Fitting a nanobody to a DUF4157 domain-containing protein

A site that mixes aromatic rings, polar amides and charged groups poses a double problem: a binder must cover the greasy surfaces while giving buried polar groups partners to replace the water they lose. The target here, a DUF4157 domain-containing protein from Cytophagales, presented such a site across helices and loops. All structures were computed rather than measured, as was every verdict on whether a mutation strengthened binding, weakened it or left it alone.

Target sequence: MKFKGFLLNVSFLWVEGMAFFPFILLRHKSPDRFLLNHERIHLKQQLELGLILFYIWYLTEYLIRLARYRKHYLAYLHISFEKEAYQNQGDLDYLKTRTFWAFWKYL

Starting nanobody: EVQLVESGGGLVQPGGSLTLSCAASGFTFSDHNMAWYRQAPGKKRELVAFIAYEYNPSYMDSVKGRFTISRDNAKNSVYLQMNSLRAEDTAVYYCAASFFPGRLKSWGQGTLVTVSS

In silico complex, binder last:
């Protein structure tokens, strides 16, 4: 639970932050702490599943949710990985007590 | 057109309370993340509180236990209850809506909160 990721500043990034194990890609050099915690939760998810399976699962859930809700933002918000991250990003100590495969509870 | 209108700011003594309100229109309110930011004179705008959809709120460390963000989807409104106010809470407070993905797209005009004896 001590690995925090390698921060890379990517000024052309289309989002504020993106986790790509072992890196966190950031548009700006001074990200807020909730964004950092959010992306660190994603690093743990990626470590647990492996990067390839994480993104296959992510895309699969996104497409299923998109078919159900017909809105990109709702599809995004209902992906289990994103539910876990948003629900817990405000608890900066969350990763100290996070259980293995915790995203499963958010399916 | 997305519109965010803050209200409820004012002058209050240290230890006092205020409730800020933000009325939102022009988007499906219940589907979006909402936040309060503040900007003190000479400082950068900083995130105070964040509420993602209907998930648990997030707070900056200095306001935890004193401030509470809430939303009322029936009234398309987000609120910030500020208790135990301190001089360092003096700032213009902004309501913000976050669309996708975690990026804030829209800001209100702000409401001034002054905490002074």

Residues are numbered sequentially along each chain, with no antibody numbering scheme. Every mutation was made in the binder, on the best design so far.

The first design carried p.Asn33Leu in CDR1, where the asparagine had hydrogen-bonded to target Tyr73. It was predicted to bind more weakly than the starting nanobody and was dropped. No reliable pose emerged, but a leucine side chain cannot hydrogen-bond, which may explain the loss.

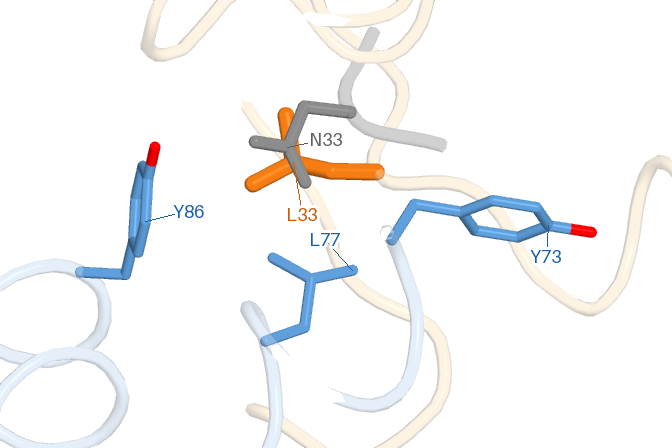
The p.Asn33Leu mutation near target Tyr73, Leu77 and Tyr86, with the old side chain gray, the new one orange and target residues blue. The close-ups each come from a single predicted structure, whose polar contacts are dashed; only those that persist from model to model count as bonds in the text.

Next came p.Tyr53Lys + p.Tyr55Trp in CDR2. Tyr53 had rested against target Leu77 and His78, while Tyr55 had hydrogen-bonded to the Leu77 backbone and lain against Lys83, Tyr86 and Gln87. The pair ranked worse and was discarded. The binder could not be placed with confidence, and neither mutation could be blamed alone.

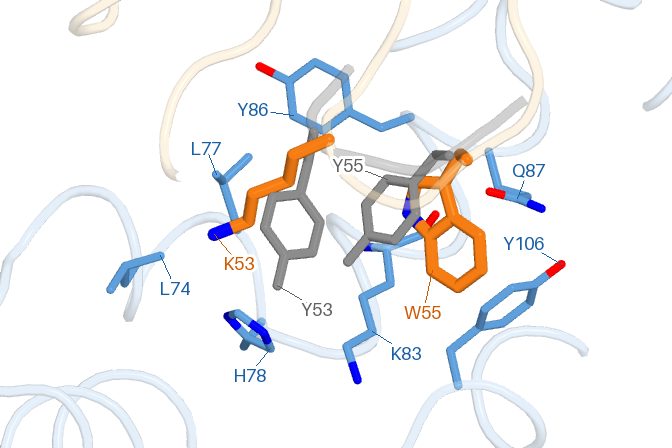
The p.Tyr53Lys + p.Tyr55Trp variant laid onto the earlier pose, near target Leu77, His78, Lys83, Tyr86 and Gln87.

With p.Tyr53Gly, the ring that had touched target Leu77 and His78 was removed entirely. This was expected to enhance affinity, and it became the best design so far. Gly53 only grazed target Tyr73 and Leu77, but binder Asp31 now met Tyr73, and binder Asn33 and Ser58 gained hydrogen bonds to target Tyr86 and Gln89, respectively. Removing bulk probably let the surrounding loops settle closer.

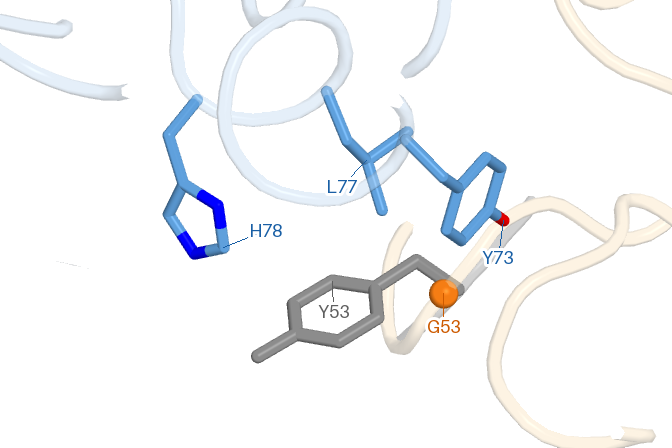
The p.Tyr53Gly mutation beside target Tyr73, Leu77 and His78.

The mutation p.Thr28Gln changed a CDR1 residue with no lasting target contact. Predicted affinity was essentially unchanged, and threonine stayed. Glutamine found no steady partner either, suggesting that this position lay outside the working interface.

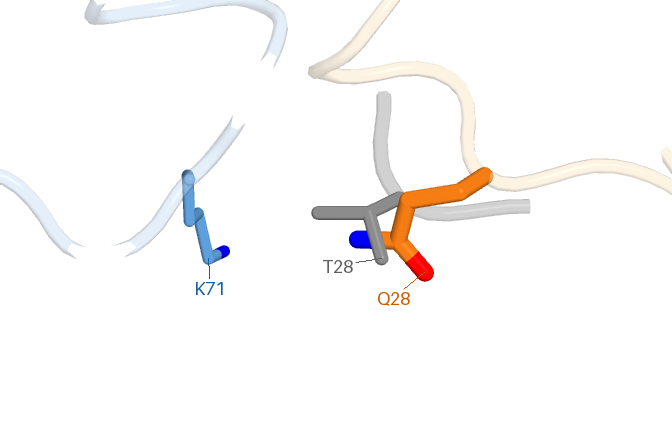
The p.Thr28Gln mutation with target Lys71.

In p.Ser58Asp, the CDR2 serine being replaced had touched target Phe34 and hydrogen-bonded to Gln89 and the Gly90 backbone. The design ranked far worse and was rejected. It gave no trustworthy pose; a carboxylate may have been poorly tolerated beside an aromatic ring, and it could not donate a hydrogen bond as serine could.

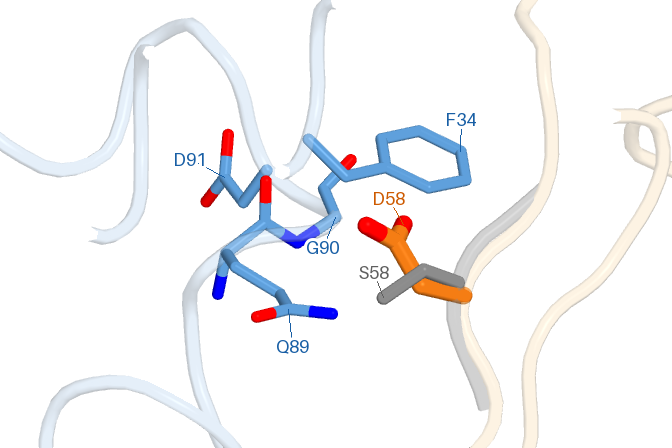
The p.Ser58Asp variant laid onto the earlier pose, near target Phe34, Gln89, Gly90 and Asp91.

The combination p.Asn33Ile + p.Ser58Trp replaced that same serine along with the asparagine bonded to target Tyr73 and Tyr86. Much weaker binding was predicted, so neither was kept. The pose was uncertain, though exchanging two small polar groups for greasier ones plausibly cost hydrogen bonds and caused crowding.

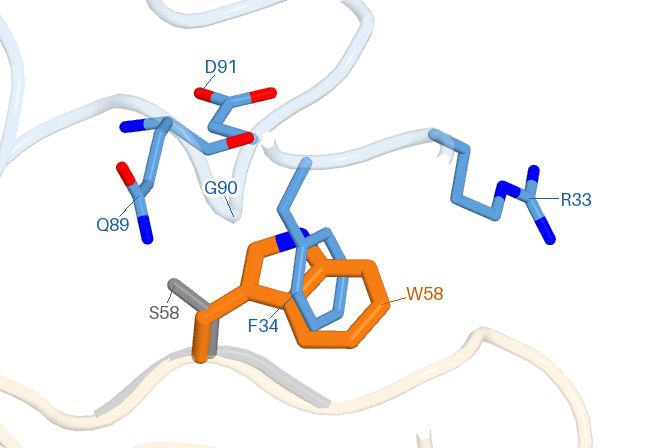
The p.Ser58Trp mutation laid onto the earlier pose, near target Arg33, Phe34, Gln89 and Gly90.

Another design, p.Gly53Val + p.Ser58Trp, altered the glycine that skimmed target Tyr73 and Leu77 and the serine beside target Phe34. It was expected to reduce affinity greatly and was set aside. No dependable arrangement was found. Both mutations added bulk, and either could have obstructed a close approach.

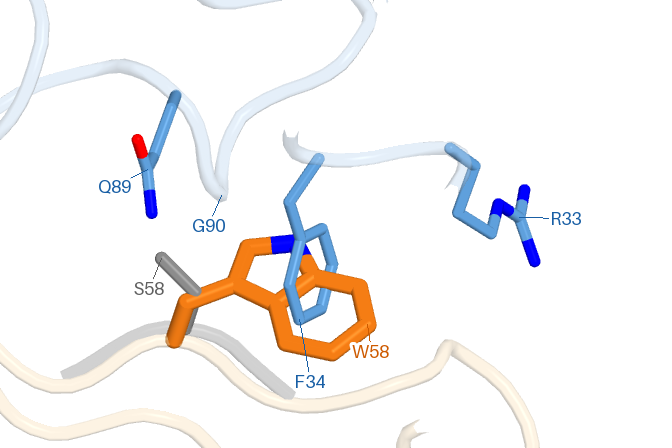
The p.Ser58Trp mutation overlaid on the earlier pose, with target Arg33, Phe34, Gln89 and Gly90.

Then came p.Asn56Thr + p.Phe100Pro. In CDR2, Asn56 had leaned on target Gln87 and hydrogen-bonded to it through backbone and side chain; in CDR3, Phe100 had contacted target His72 and Tyr76. This design was predicted to bind far more tightly and became the best design so far. Thr56 preserved both kinds of bond to Gln87. Pro100 nestled against target Tyr73 and Tyr76 and made a backbone hydrogen bond to His72, which binder Phe99 now also touched, although binder Asn33 lost its bond to Tyr86. Proline restricts the backbone and may have held CDR3 in a suitable shape, but its contribution could not be separated from threonine's.

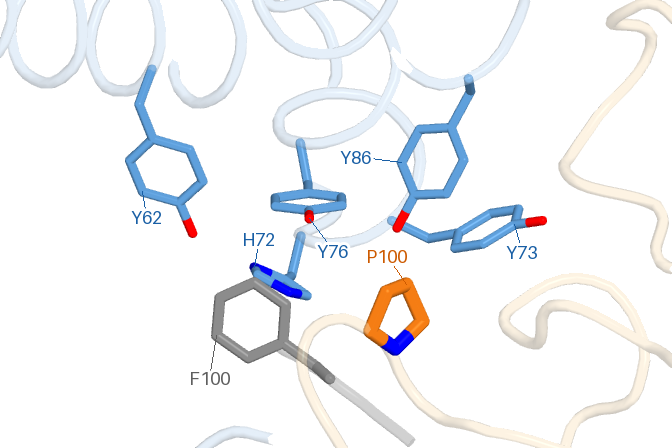
The p.Phe100Pro mutation among target His72, Tyr73 and Tyr76.

In p.His32Tyr + p.Tyr55Leu, the CDR1 histidine had bonded through its backbone to target Tyr73, and the tyrosine had spanned target Leu77, Lys83, Tyr86 and Gln87. The design ranked worse and was not retained. Tyr32 kept the backbone bond, whereas Leu55 lost both the packing and the hydrogen bond at Leu77. That loss was a plausible cause, though contacts also shifted elsewhere and Tyr32 may have contributed.

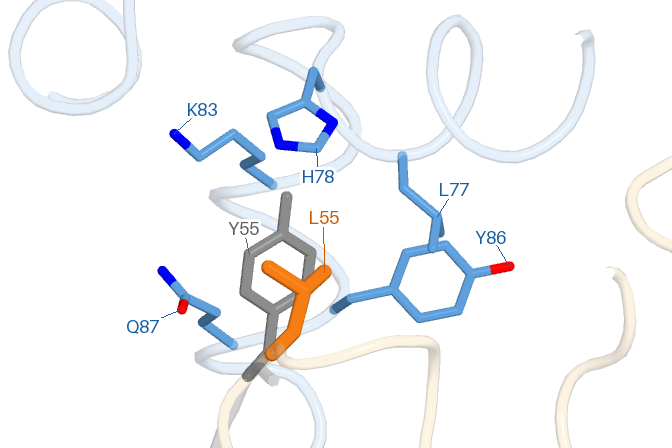
The p.Tyr55Leu mutation beside target Leu77, Lys83, Tyr86 and Gln87.

The pair p.Ser58Gly + p.Pro101Gln changed the serine contacting target Phe34 and Gln89 and a CDR3 proline seated against target Trp14, Val15 and Tyr76. Predicted affinity fell sharply, and both were dropped. Gly58 lost the Gln89 bond, Gln101 retained only Tyr76, and framework contacts with target Asp32 and Arg33 disappeared. The loss of a polar anchor, of hydrophobic packing or of both probably mattered.

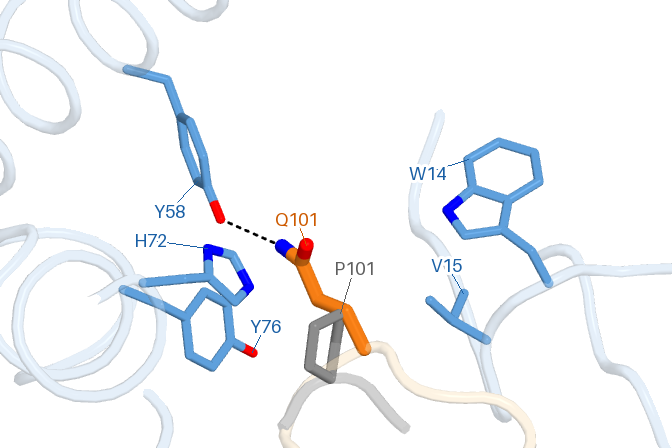
The p.Pro101Gln mutation near target Trp14, Val15 and Tyr76.

On its own, p.Pro101Phe replaced the same proline against target Trp14, Val15 and Tyr76. It was expected to reduce affinity, so proline remained. Phenylalanine reached target His72 and Tyr76 but, like glutamine, gave up Trp14 and Val15. This patch apparently suited proline's compact shape more than hydrophobicity alone.

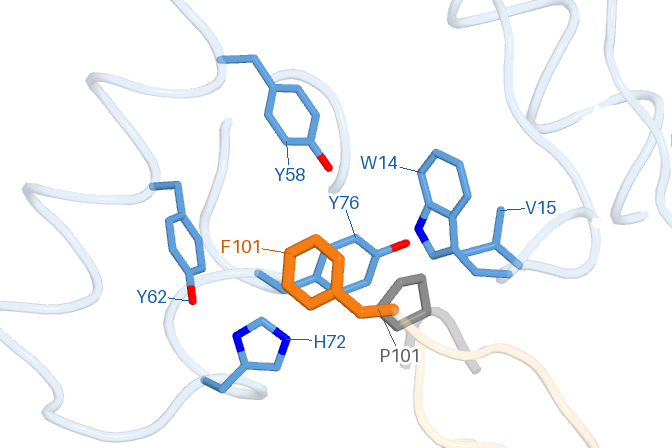
The p.Pro101Phe mutation near target Trp14, Val15, His72 and Tyr76.

With p.Thr56Leu + p.Ser58Trp, the hydroxyls bonded to target Gln87 and Gln89 were both exchanged for larger groups. The design ranked far worse and went no further. Its placement was unresolved, leaving lost hydrogen bonds and excess bulk as possible reasons.

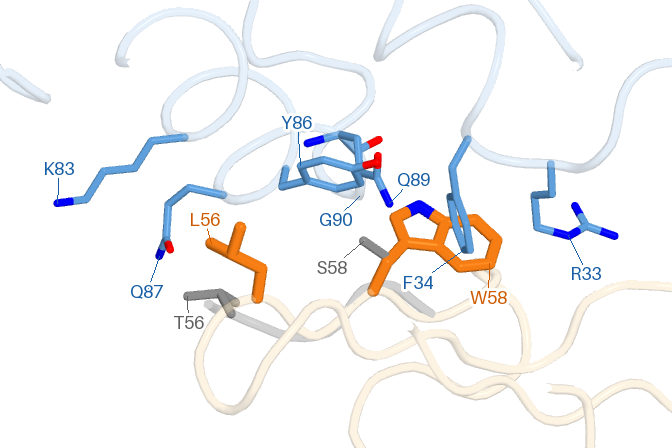
The p.Thr56Leu + p.Ser58Trp variant laid onto the earlier pose, near target Phe34, Gln87 and Gln89.

The design p.Ala52Ser + p.Ser58Met altered a CDR2 alanine resting on target Tyr86 and the serine beside target Phe34 and Gln89. It was predicted to bind much more weakly and was discarded. No convincing pose resulted. Trouble at position 58 would fit the earlier designs, although added polarity against Tyr86 could also have hurt.

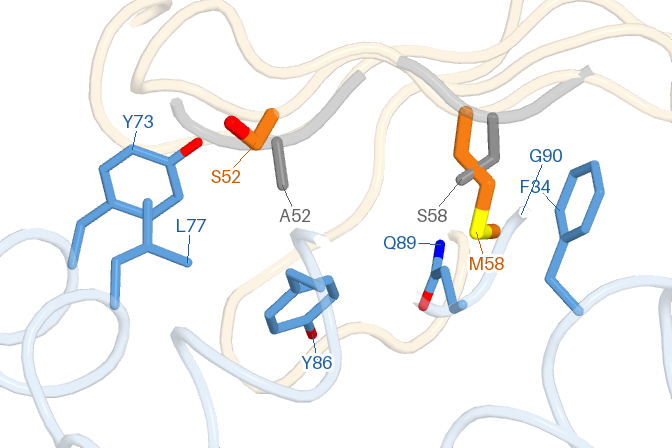
The p.Ala52Ser + p.Ser58Met variant laid onto the earlier pose, near target Phe34, Tyr86 and Gln89.

The single mutation p.His32Asp changed a residue whose only steady target contact was its backbone bond to Tyr73. A large drop in affinity was predicted, and histidine stayed. The pose was unreliable, and the earlier contact did not explain the result; perhaps the negative charge disturbed the shape of CDR1.

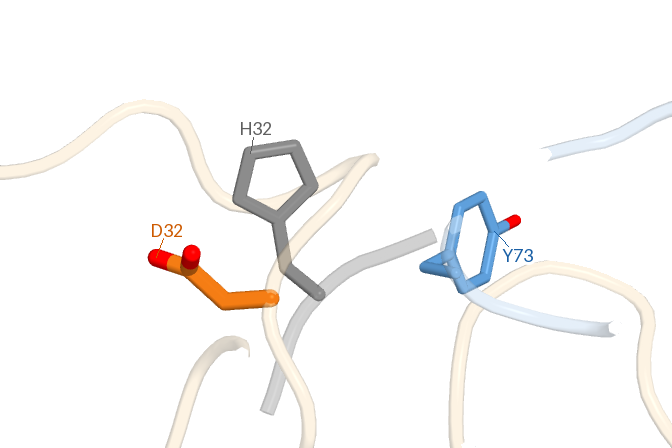
The p.His32Asp mutation with target Tyr73.

In p.Asp31Tyr + p.Tyr59Phe, the aspartate had lain against target Tyr73, while the tyrosine had merely brushed target Phe34. This ranked far worse and was rejected. Tyr31 kept Tyr73 and added packing and a hydrogen bond to target Lys71, yet binder framework residues Tyr37, Glu46 and Leu47 lost contacts with target Asp32 and Arg33. Local gains may have come at the price of poorer overall seating.

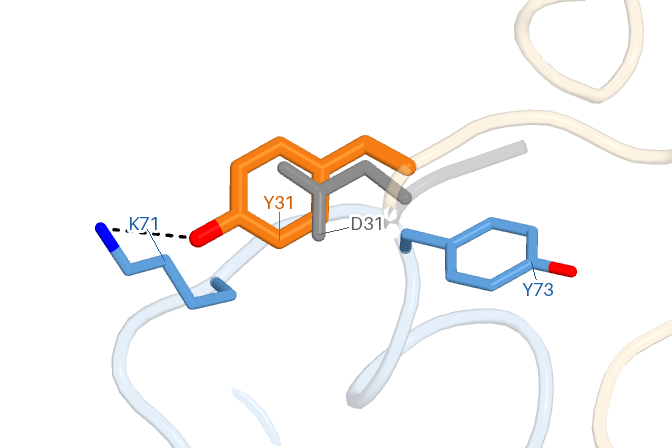
The p.Asp31Tyr mutation beside target Lys71 and Tyr73.

The combination p.Asn33Asp + p.Arg103Gly replaced the asparagine bonded to target Tyr73 and a CDR3 arginine that formed a salt bridge with target Glu16 while lying near the like-charged Arg27. It was expected to reduce affinity severely and was not kept. Asp33 still bonded to Tyr73, but Gly103 scarcely reached the target, and the backbone bond from binder His32 and some framework contacts vanished. Losing the salt bridge may have outweighed any relief of repulsion, though the new charge at position 33 could share the blame.

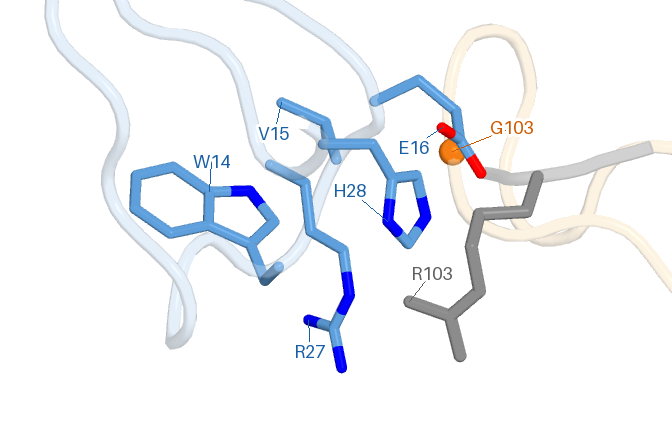
The p.Arg103Gly mutation near target Trp14, Val15, Glu16 and Arg27.

The best design overall carried p.Tyr53Gly + p.Asn56Thr + p.Phe100Pro. It was predicted to bind far more tightly than the starting nanobody, with moderate confidence in its modelled interface.

Final sequence: EVQLVESGGGLVQPGGSLTLSCAASGFTFSDHNMAWYRQAPGKKRELVAFIAGEYTPSYMDSVKGRFTISRDNAKNSVYLQMNSLRAEDTAVYYCAASFPPGRLKSWGQGTLVTVSS

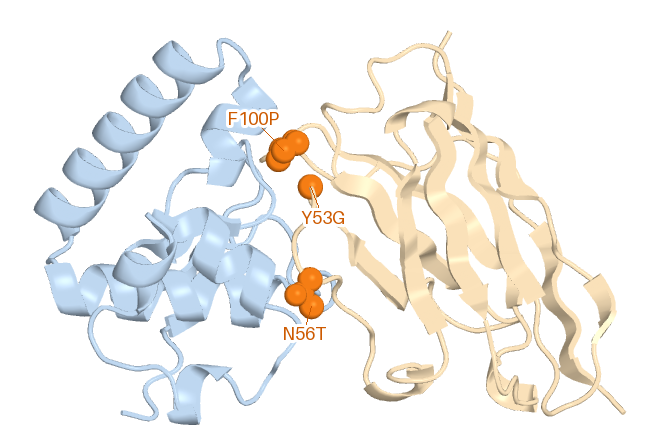
The final complex, with the target pale blue, the binder pale orange and side chains that differ from the start as orange spheres.

The predictions favored a binder with compact residues close to the target's helices: glycine at 53, and threonine at 56 together with proline at 100. Hydrogen bonds came from binder Asn33 to target Tyr73, Tyr55 to the Leu77 backbone, Thr56 to Gln87 and Ser58 to Gln89. Binder Phe50, Ala52 and Tyr55 supplied nonpolar cover for target Tyr86, and binder Pro101 fitted against target Trp14, Val15 and Tyr76. Binder Arg103 offered a positive charge to target Glu16, while the framework engaged target Asp32, Arg33 and Phe34. The predictions disfavored leucine at 33, aspartate at 32, a large ring at 101 and every design that replaced the small hydroxyl side chain at 58, although only aspartate was tested alone there. New contacts did not pay when existing framework contacts were lost alongside them.